Scientist: The target is a DUF2795 domain-containing protein from Nocardioidaceae: MPNDTSYDVRTEMLEALISKVGTERFPSSTTLDIIESLLAPEDVPVYAEVLLEHVRTENFPSVSMMRRIQRLA

The starting nanobody, numbered sequentially along its chain, is: QVQLQESGGGLVQAGGSLRLSCAASGSISSKYMRTWYRQAPGKQREWVATMNSEGNTLYASSVEGRFTLSRDNAKNTVYLQMNSLKPEDTAVYYCNLLIKLRLYWGQGTQVTVSS

Here is the predicted structure of the unmutated complex.
Amino acid sequence: MPNDTSYDVRTEMLEALISKVGTERFPSSTTLDIIESLLAPEDVPVYAEVLLEHVRTENFPSVSMMRRIQRLA
Amino acid sequence: QVQLQESGGGLVQAGGSLRLSCAASGSISSKYMRTWYRQAPGKQREWVATMNSEGNTLYASSVEGRFTLSRDNAKNTVYLQMNSLKPEDTAVYYCNLLIKLRLYWGQGTQVTVSS
Repeated sequence: MPNDTSYDVRTEMLEALISKVGTERFPSSTTLDIIESLLAPEDVPVYAEVLLEHVRTENFPSVSMMRRIQRLA
Repeated sequence: QVQLQESGGGLVQAGGSLRLSCAASGSISSKYMRTWYRQAPGKQREWVATMNSEGNTLYASSVEGRFTLSRDNAKNTVYLQMNSLKPEDTAVYYCNLLIKLRLYWGQGTQVTVSS
């Protein structure tokens, strides 16, 4: 098999999805659920930062997004 | 490793303009997200604007219409053009870079808007 240890579909999908969410005013809950199903513990701080930066600015529904952030903790 | 350097801050009168730069060194990637934040003394850090590698942008409502992101990929640099500046825009402006699921932060550049 070619260099399988360098391949990481999960990481590539996470990069794409987080990049999508970071530039959407109203990210879909489906997209956020998919990201969270792929998240490993080491990815949580990056994802939480993306979500938190938008919550502070009125771009995301605050209560629903705060619950989602709480579940990551 | 990636390093970020912000520049372009300074003192400006209300109604004026400044252009901030965030230059990245060390790493080249076709996928990234670049974000500007700002923080005034004693306040929480506030998101300002984000651009991804596809050129999509999103702005905080407090700056939309006044601030514009642009980029020069050959120089790995993102710019924040700030027009119609107000005293409440006074803050340290930070850029960060998300690449390969890692966040990199700059040290910040001071913007002061006098009335």

Every structure and binding effect here is computed, not measured.

For the N56L, L58I, L98F design, which way does binding move?

Colleague: Downward: predicted binding deteriorates. Originally, the binder's Asn56 and Leu58 in CDR2 rest against the target's Thr23, Leu58 also reaches Arg25, and Leu98 in CDR3 meets target Val46. The variant has no reliable pose, so its new contacts are unknown. The starting design stays.

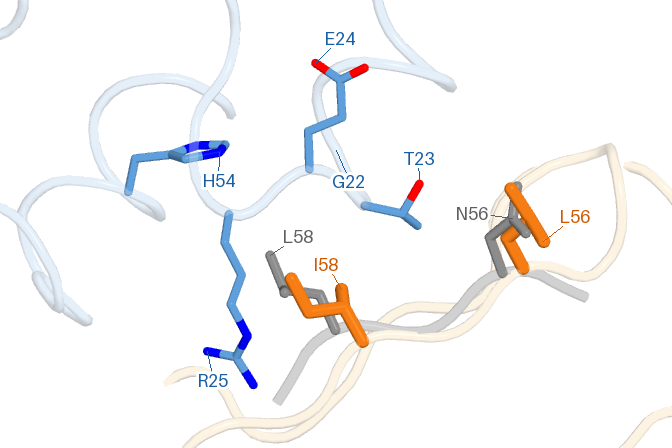
L58I and N56L near target Thr23 and Arg25, with old side chains gray, new ones orange and target residues blue. Dashes in these pictures mark polar contacts in a single prediction; a bond that most other predictions lack is treated as absent in the text.

Scientist: Is the N56L, L101Y design a stronger binder?

Colleague: No, it is predicted to be much weaker. Besides changing the contact with target Thr23, it puts a large, polar-tipped ring where the binder's Leu101 lies against target Leu14 and Glu15. The ring may fit that helical surface poorly, but no convincing complex emerges to show it.

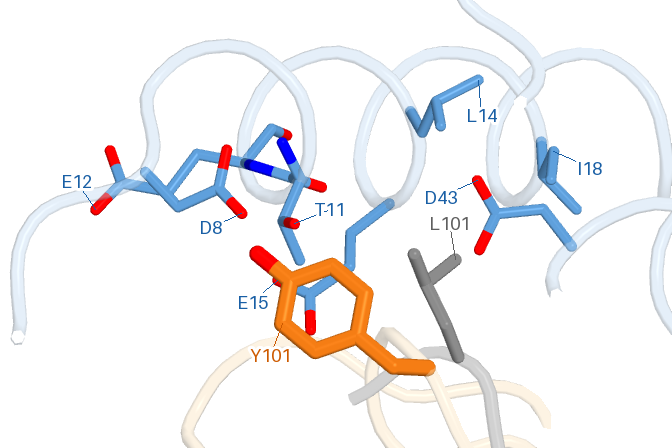
L101Y overlaid on the earlier pose, near target Leu14 and Glu15.

Scientist: Do T50E, T57V and Y59P raise binding?

Colleague: They don't; they lower it sharply in the prediction, leaving placement uncertain. Both binder threonines only graze the target, while Tyr59 makes a backbone hydrogen bond to target Arg25. Proline could distort that backbone, and the new glutamate could repel target Glu53.

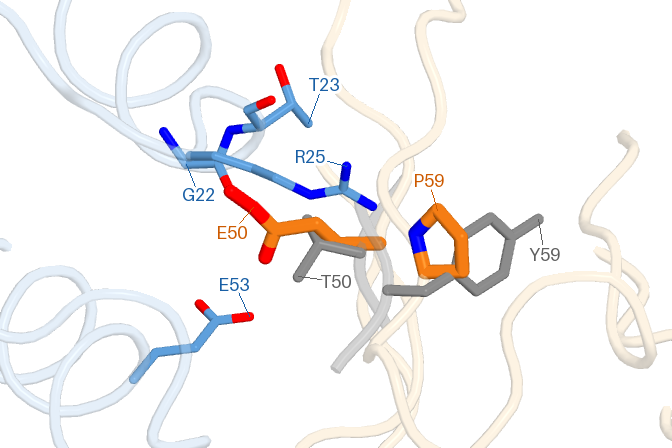
T50E and Y59P with target Thr23, Arg25 and Glu53.

Scientist: Which direction does binding take with M51L, L101F and L103F?

Colleague: Steeply downward, by prediction. The binder's Met51 only brushes target Thr23, but Leu101 covers Leu14 and Glu15, and Leu103 covers Val46 and Glu49. Two rigid rings may crowd these helices, though without a dependable pose that is conjecture.

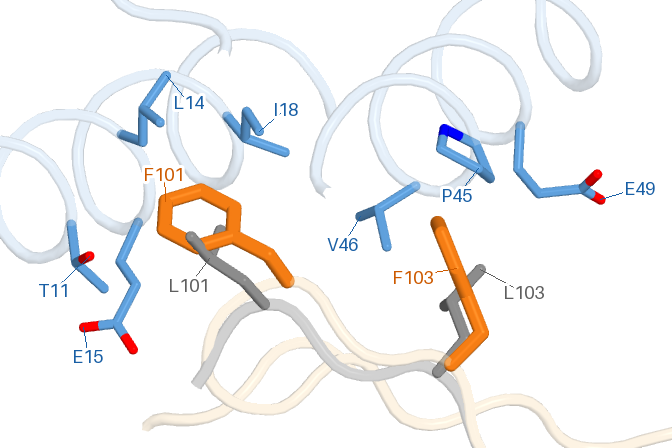
L101F and L103F overlaid on the earlier pose, near target Leu14, Glu15, Val46 and Glu49.

Scientist: Does the T35E, N52M design bind more strongly?

Colleague: No, it is expected to bind far more weakly, with no settled pose. The binder's Asn52 hydrogen-bonds to target Thr23, which methionine cannot do comparably. Replacing Thr35 also puts negative charge near target Glu53. Either could be responsible.

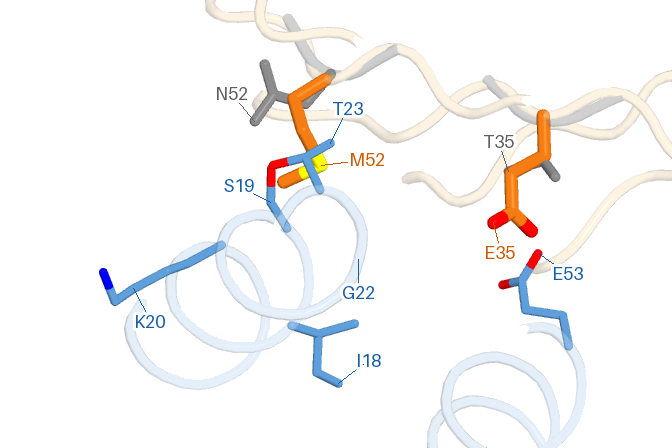
N52M and T35E overlaid on the earlier pose, near target Thr23 and Glu53.

Scientist: Say whether Y32S, N56Y and L101G raise binding.

Colleague: They don't; computed binding falls a long way. The binder's Tyr32 scarcely meets target Ser19, Asn56 sits against Thr23, and glycine removes the side chain covering target Leu14. Losing that hydrophobic contact is a plausible cause, but the complex is too uncertain to tell.

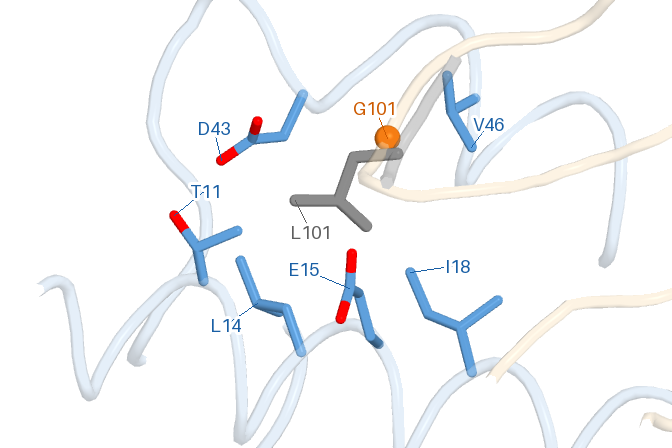
L101G overlaid on the earlier pose, near target Leu14 and Glu15.

Scientist: For N56D with L103S, does binding go up or down?

Colleague: Neither: predicted binding is about unchanged. The binder's Asp56, similar in shape to asparagine, still touches target Thr23. Ser103 gives up leucine's contacts with Val46 and Glu49. Elsewhere, binder Ser53 gains hydrogen bonds to target Ser19, while Met33 leaves Gly22 and Lys100 loses its backbone bond to Glu15. These may offset one another. The starting design remains the best design so far.

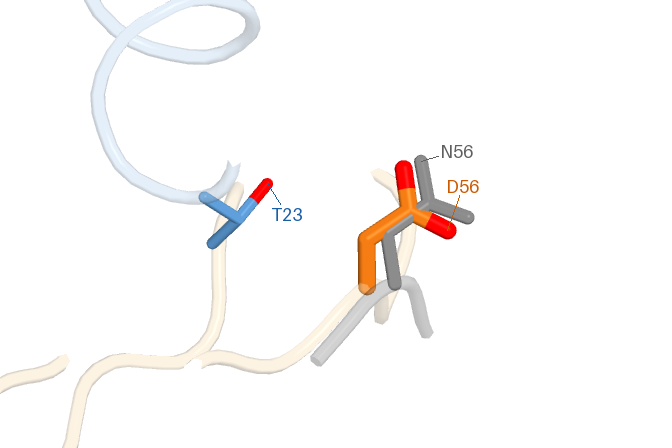
N56D beside target Thr23.

Scientist: Is the Y32W, L98I design a stronger binder?

Colleague: Yes, it is predicted to be stronger, and becomes the best design so far. The binder's Trp32 still only skims target Ser19, and Ile98 keeps the hydrophobic contact with Val46. Binder Tyr37 and Lys100 lose hydrogen bonds to Glu53 and Glu15, and Leu103 leaves Val46. The contacts don't explain the gain.

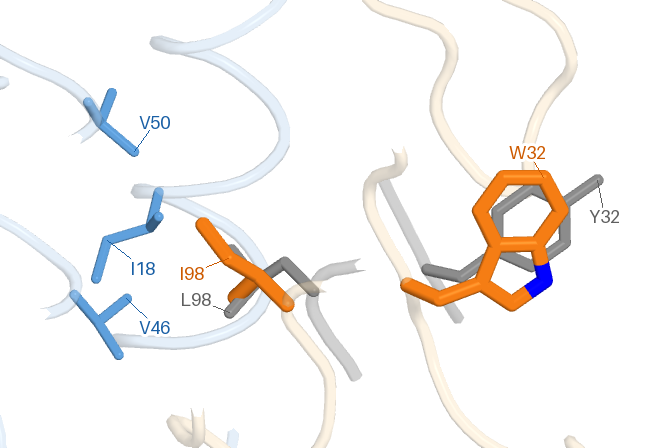
L98I and Y32W with target Ile18, Val46 and Val50.

Scientist: On that background, do S30K, M33V and L58H raise binding?

Colleague: They don't; they lower it greatly in the model, and no trustworthy pose remains. The binder's Ser30 has no lasting contact, but Met33 lies on target Ser19 and Gly22, and Leu58 spans Thr23, Glu24 and Arg25. Valine may be too short for the first site, or histidine too polar for the second.

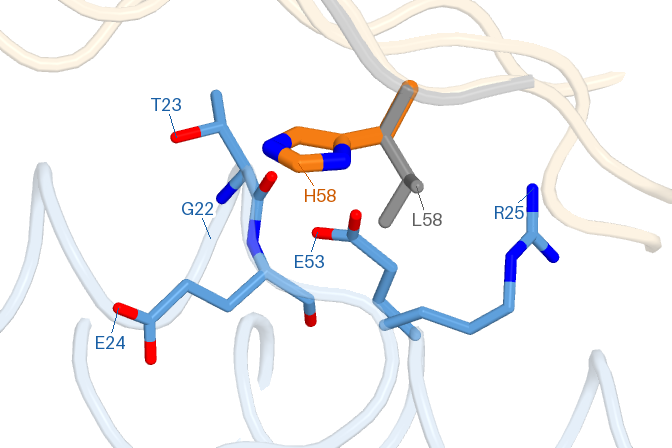
L58H overlaid on the earlier pose, near target Thr23, Glu24 and Arg25.

Scientist: Which way does binding move with S30T, I98Y and R102Y?

Colleague: Far downward, according to the prediction. Of these binder residues, only Ile98 sits firmly on the target, at Val46, which Arg102 just grazes. The new arrangement is unresolved, but a ring at 98 again accompanies a loss, suggesting limited room.

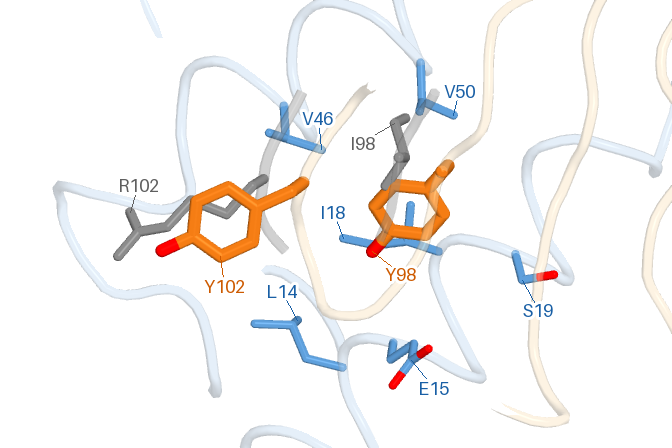
I98Y and R102Y with target Ile18, Val46 and Val50.

Scientist: Is the S30A, Y59N, L101P design stronger?

Colleague: No, it is modelled as much weaker and cannot be placed reliably. It alters binder Tyr59, whose backbone bonds to target Arg25, and removes Leu101, now covering Thr11, Leu14 and Glu15. Proline has less reach and could also bend CDR3.

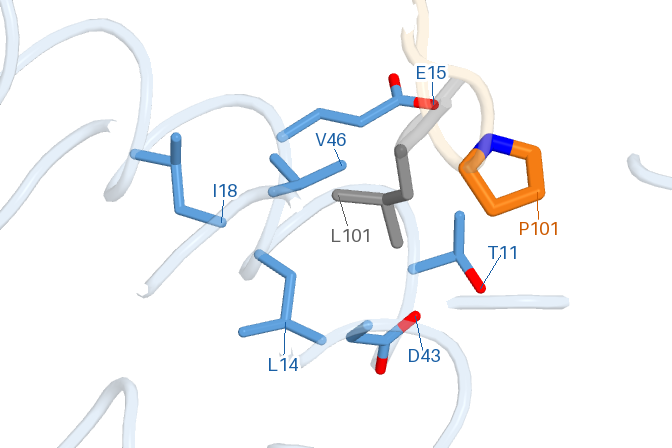
L101P overlaid on the earlier pose, near target Thr11, Leu14 and Glu15.

Scientist: Do L58A and N96G raise binding?

Colleague: They don't; predicted binding drops. The binder's Ala58 keeps target Thr23 but loses Glu24 and Arg25, and Gly96 loses a faint contact with Glu49. Hydrogen bonds from binder Tyr59 to Arg25, and from Trp47 and Thr50 to Glu53, also go, although Tyr37 meets Glu53 and Lys100 bonds to Glu15 again. Leucine's reach may help hold the target's loop in place.

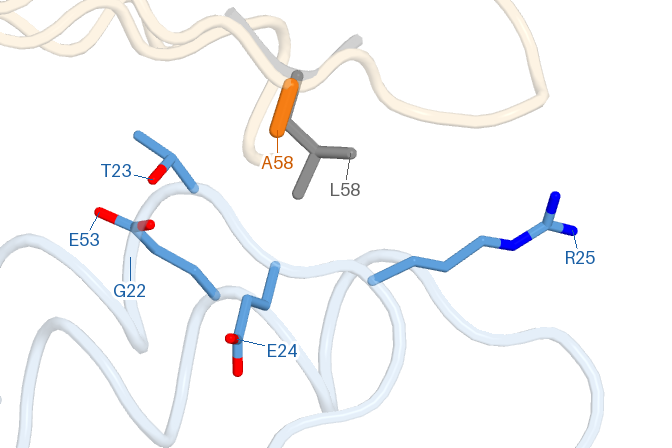
L58A with target Thr23, Glu24 and Arg25.

Scientist: What is the direction of change for K31R with N96F?

Colleague: There is essentially none in the prediction. The binder's Arg31 extends lysine's contact with target Ala16 to Glu15 and Ser19, Phe96 remains marginal at Glu49, and Leu101 loses Thr11. The wider contact brings no net benefit, so neither replacement is kept.

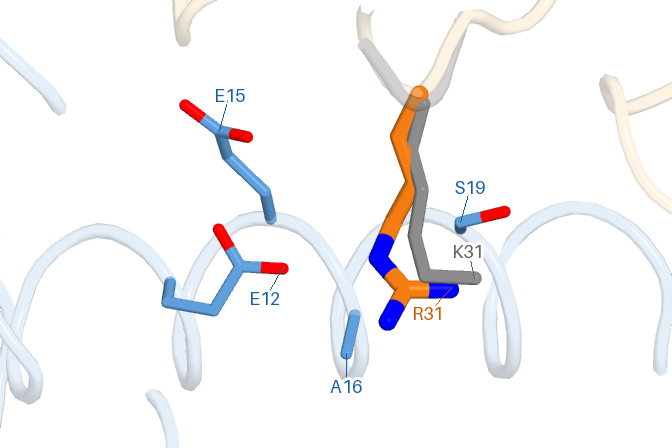
K31R with target Glu15, Ala16 and Ser19.

Scientist: Does the K31I, M33F, K100R design bind more strongly?

Colleague: No, it is predicted to be far weaker, without a credible pose. Beforehand, the binder's Lys31 touches target Ala16, Lys100 brushes Glu15, and Met33 lies on Ser19 and Gly22. A stiff ring might fit that helix less well, and isoleucine removes positive charge near Glu15.

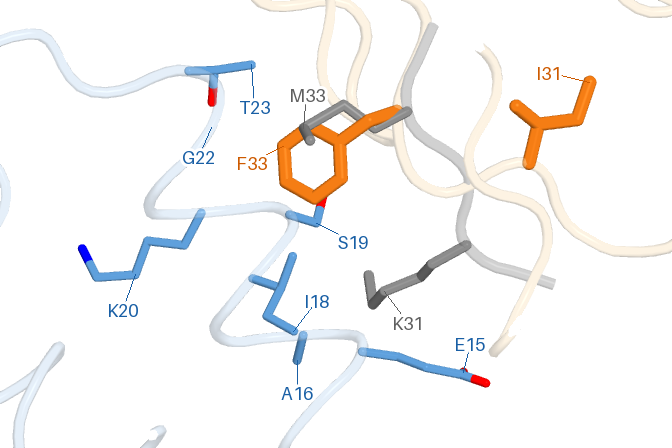
M33F and K31I overlaid on the earlier pose, near target Ala16, Ser19 and Gly22.

Scientist: Say whether M33Y and N96R raise binding.

Colleague: They don't; computed binding is lower. The binder's Tyr33 trades target Ser19 for Val50, stays on Gly22, and hydrogen-bonds to Gly22's backbone and Glu53. Arg96 forms salt bridges with Glu49 and Glu53. Binder Tyr37 also gains Glu53 and Leu103 regains Val46, but Trp47 and Thr50 lose their bonds to Glu53. The new partners may displace better ones, and burying charges has a cost.

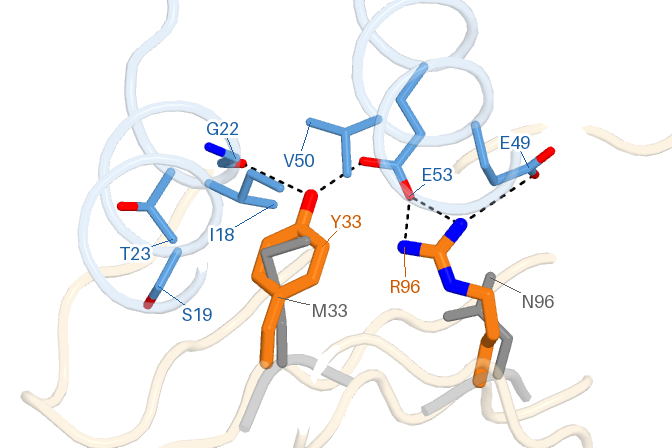
M33Y and N96R with target Gly22, Glu49, Val50 and Glu53.

Scientist: Which way does binding go with M33L and E54D?

Colleague: Upward: predicted binding improves, making this the best design so far. The binder's Leu33 keeps target Ser19 and Gly22 and adds hydrophobic Ile18, while Trp32 gains a backbone hydrogen bond to Ser19. Position 54 has no stable contact either way. A snugger leucine is the likelier explanation, though the replacements aren't separated.

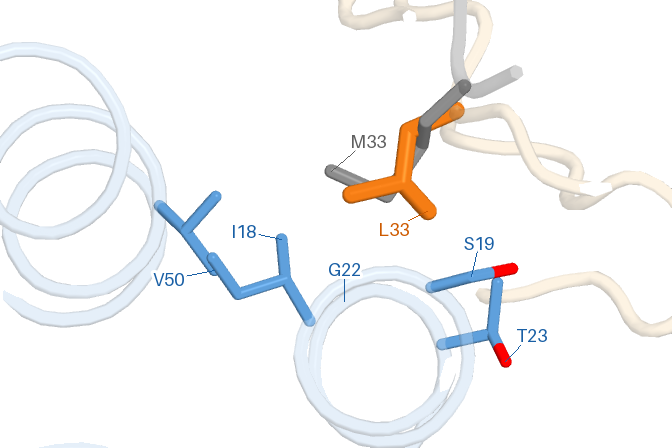
M33L with target Ile18, Ser19 and Gly22.

Scientist: Is the design adding S30G, N56D and L103S stronger?

Colleague: Yes, it is predicted to be stronger, and is now the best design so far. The binder's Ser103 hydrogen-bonds to target Glu49, where leucine merely rested, while Tyr37 loses its bond to that glutamate. Asp56 stays on Thr23, and position 30 remains without contact. N56D and L103S were neutral together earlier, so the gain may depend on Gly30 or the changed background.

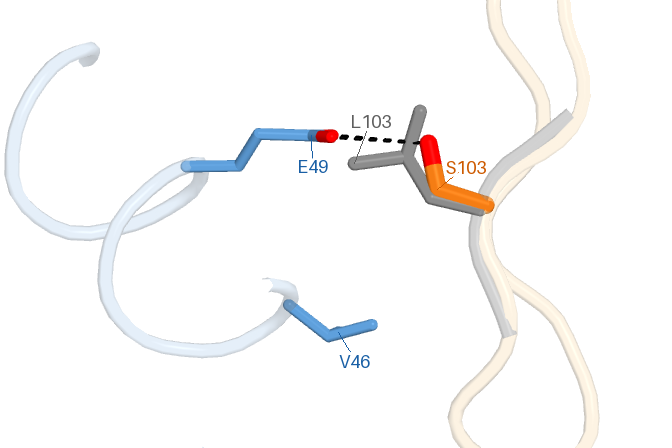
L103S with target Val46 and Glu49.

Scientist: Do L58I and L101F raise binding?

Colleague: They don't; they lower it greatly in the prediction. The binder's Ile58 keeps target Thr23 and Arg25 but loses Glu24. Phe101 keeps Leu14 and Glu15 but trades Thr11 for Asp43. Binder Tyr37 and Ser61 gain hydrogen bonds to target Glu53 and Glu58, apparently without compensating. Leucine's shape may matter at either site.

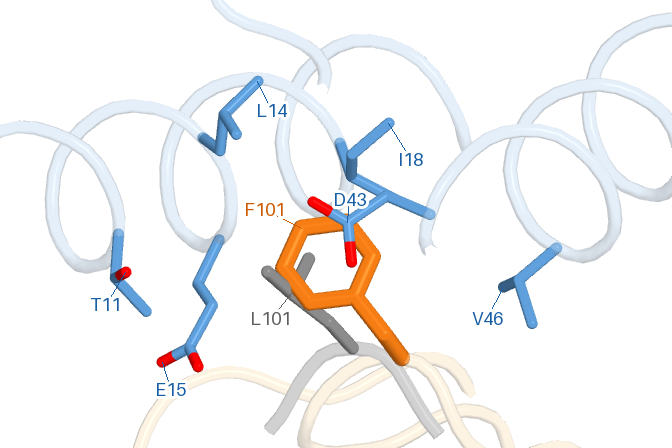
L101F with target Thr11, Leu14, Glu15 and Asp43.

Scientist: Which design is best overall?

Colleague: The one carrying S30G, Y32W, M33L, E54D, N56D, L98I and L103S. It is predicted to bind far better than the start, with moderate confidence in its interface.

Its sequence is: QVQLQESGGGLVQAGGSLRLSCAASGSISGKWLRTWYRQAPGKQREWVATMNSDGDTLYASSVEGRFTLSRDNAKNTVYLQMNSLKPEDTAVYYCNLIIKLRSYWGQGTQVTVSS

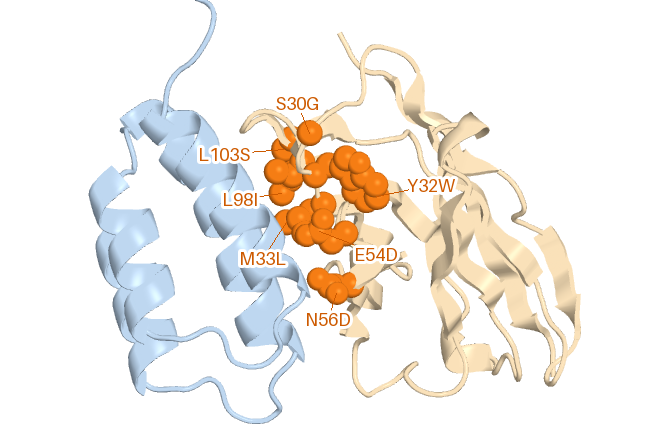
The final complex, with the target pale blue, the binder pale orange and side chains differing from the start as orange spheres.

Scientist: What does this target want from a binder?

Colleague: The predictions favor medium-sized aliphatic side chains at four binder positions: Leu33 on target Ile18, Ser19 and Gly22; Leu58 across Thr23 to Arg25; Ile98 on Val46; and Leu101 on Thr11, Leu14 and Glu15.

Around these, they favor polar partners: binder Asn52 for target Ser19 and Thr23, compact Asp56 beside Thr23, Trp47 and Thr50 for Glu53, Ser103 for Glu49, and Glu64 forming a salt bridge with Arg25. Backbone bonds from Trp32 to Ser19 and Tyr59 to Arg25 complete the interface.

They disfavor rings at the four aliphatic positions, shortening 33, 58 or 101, larger hydrophobic residues at 56, and acids near target Glu53. Extra salt bridges alone don't guarantee a predicted gain. Because every design combines replacements, each single-position preference remains an inference.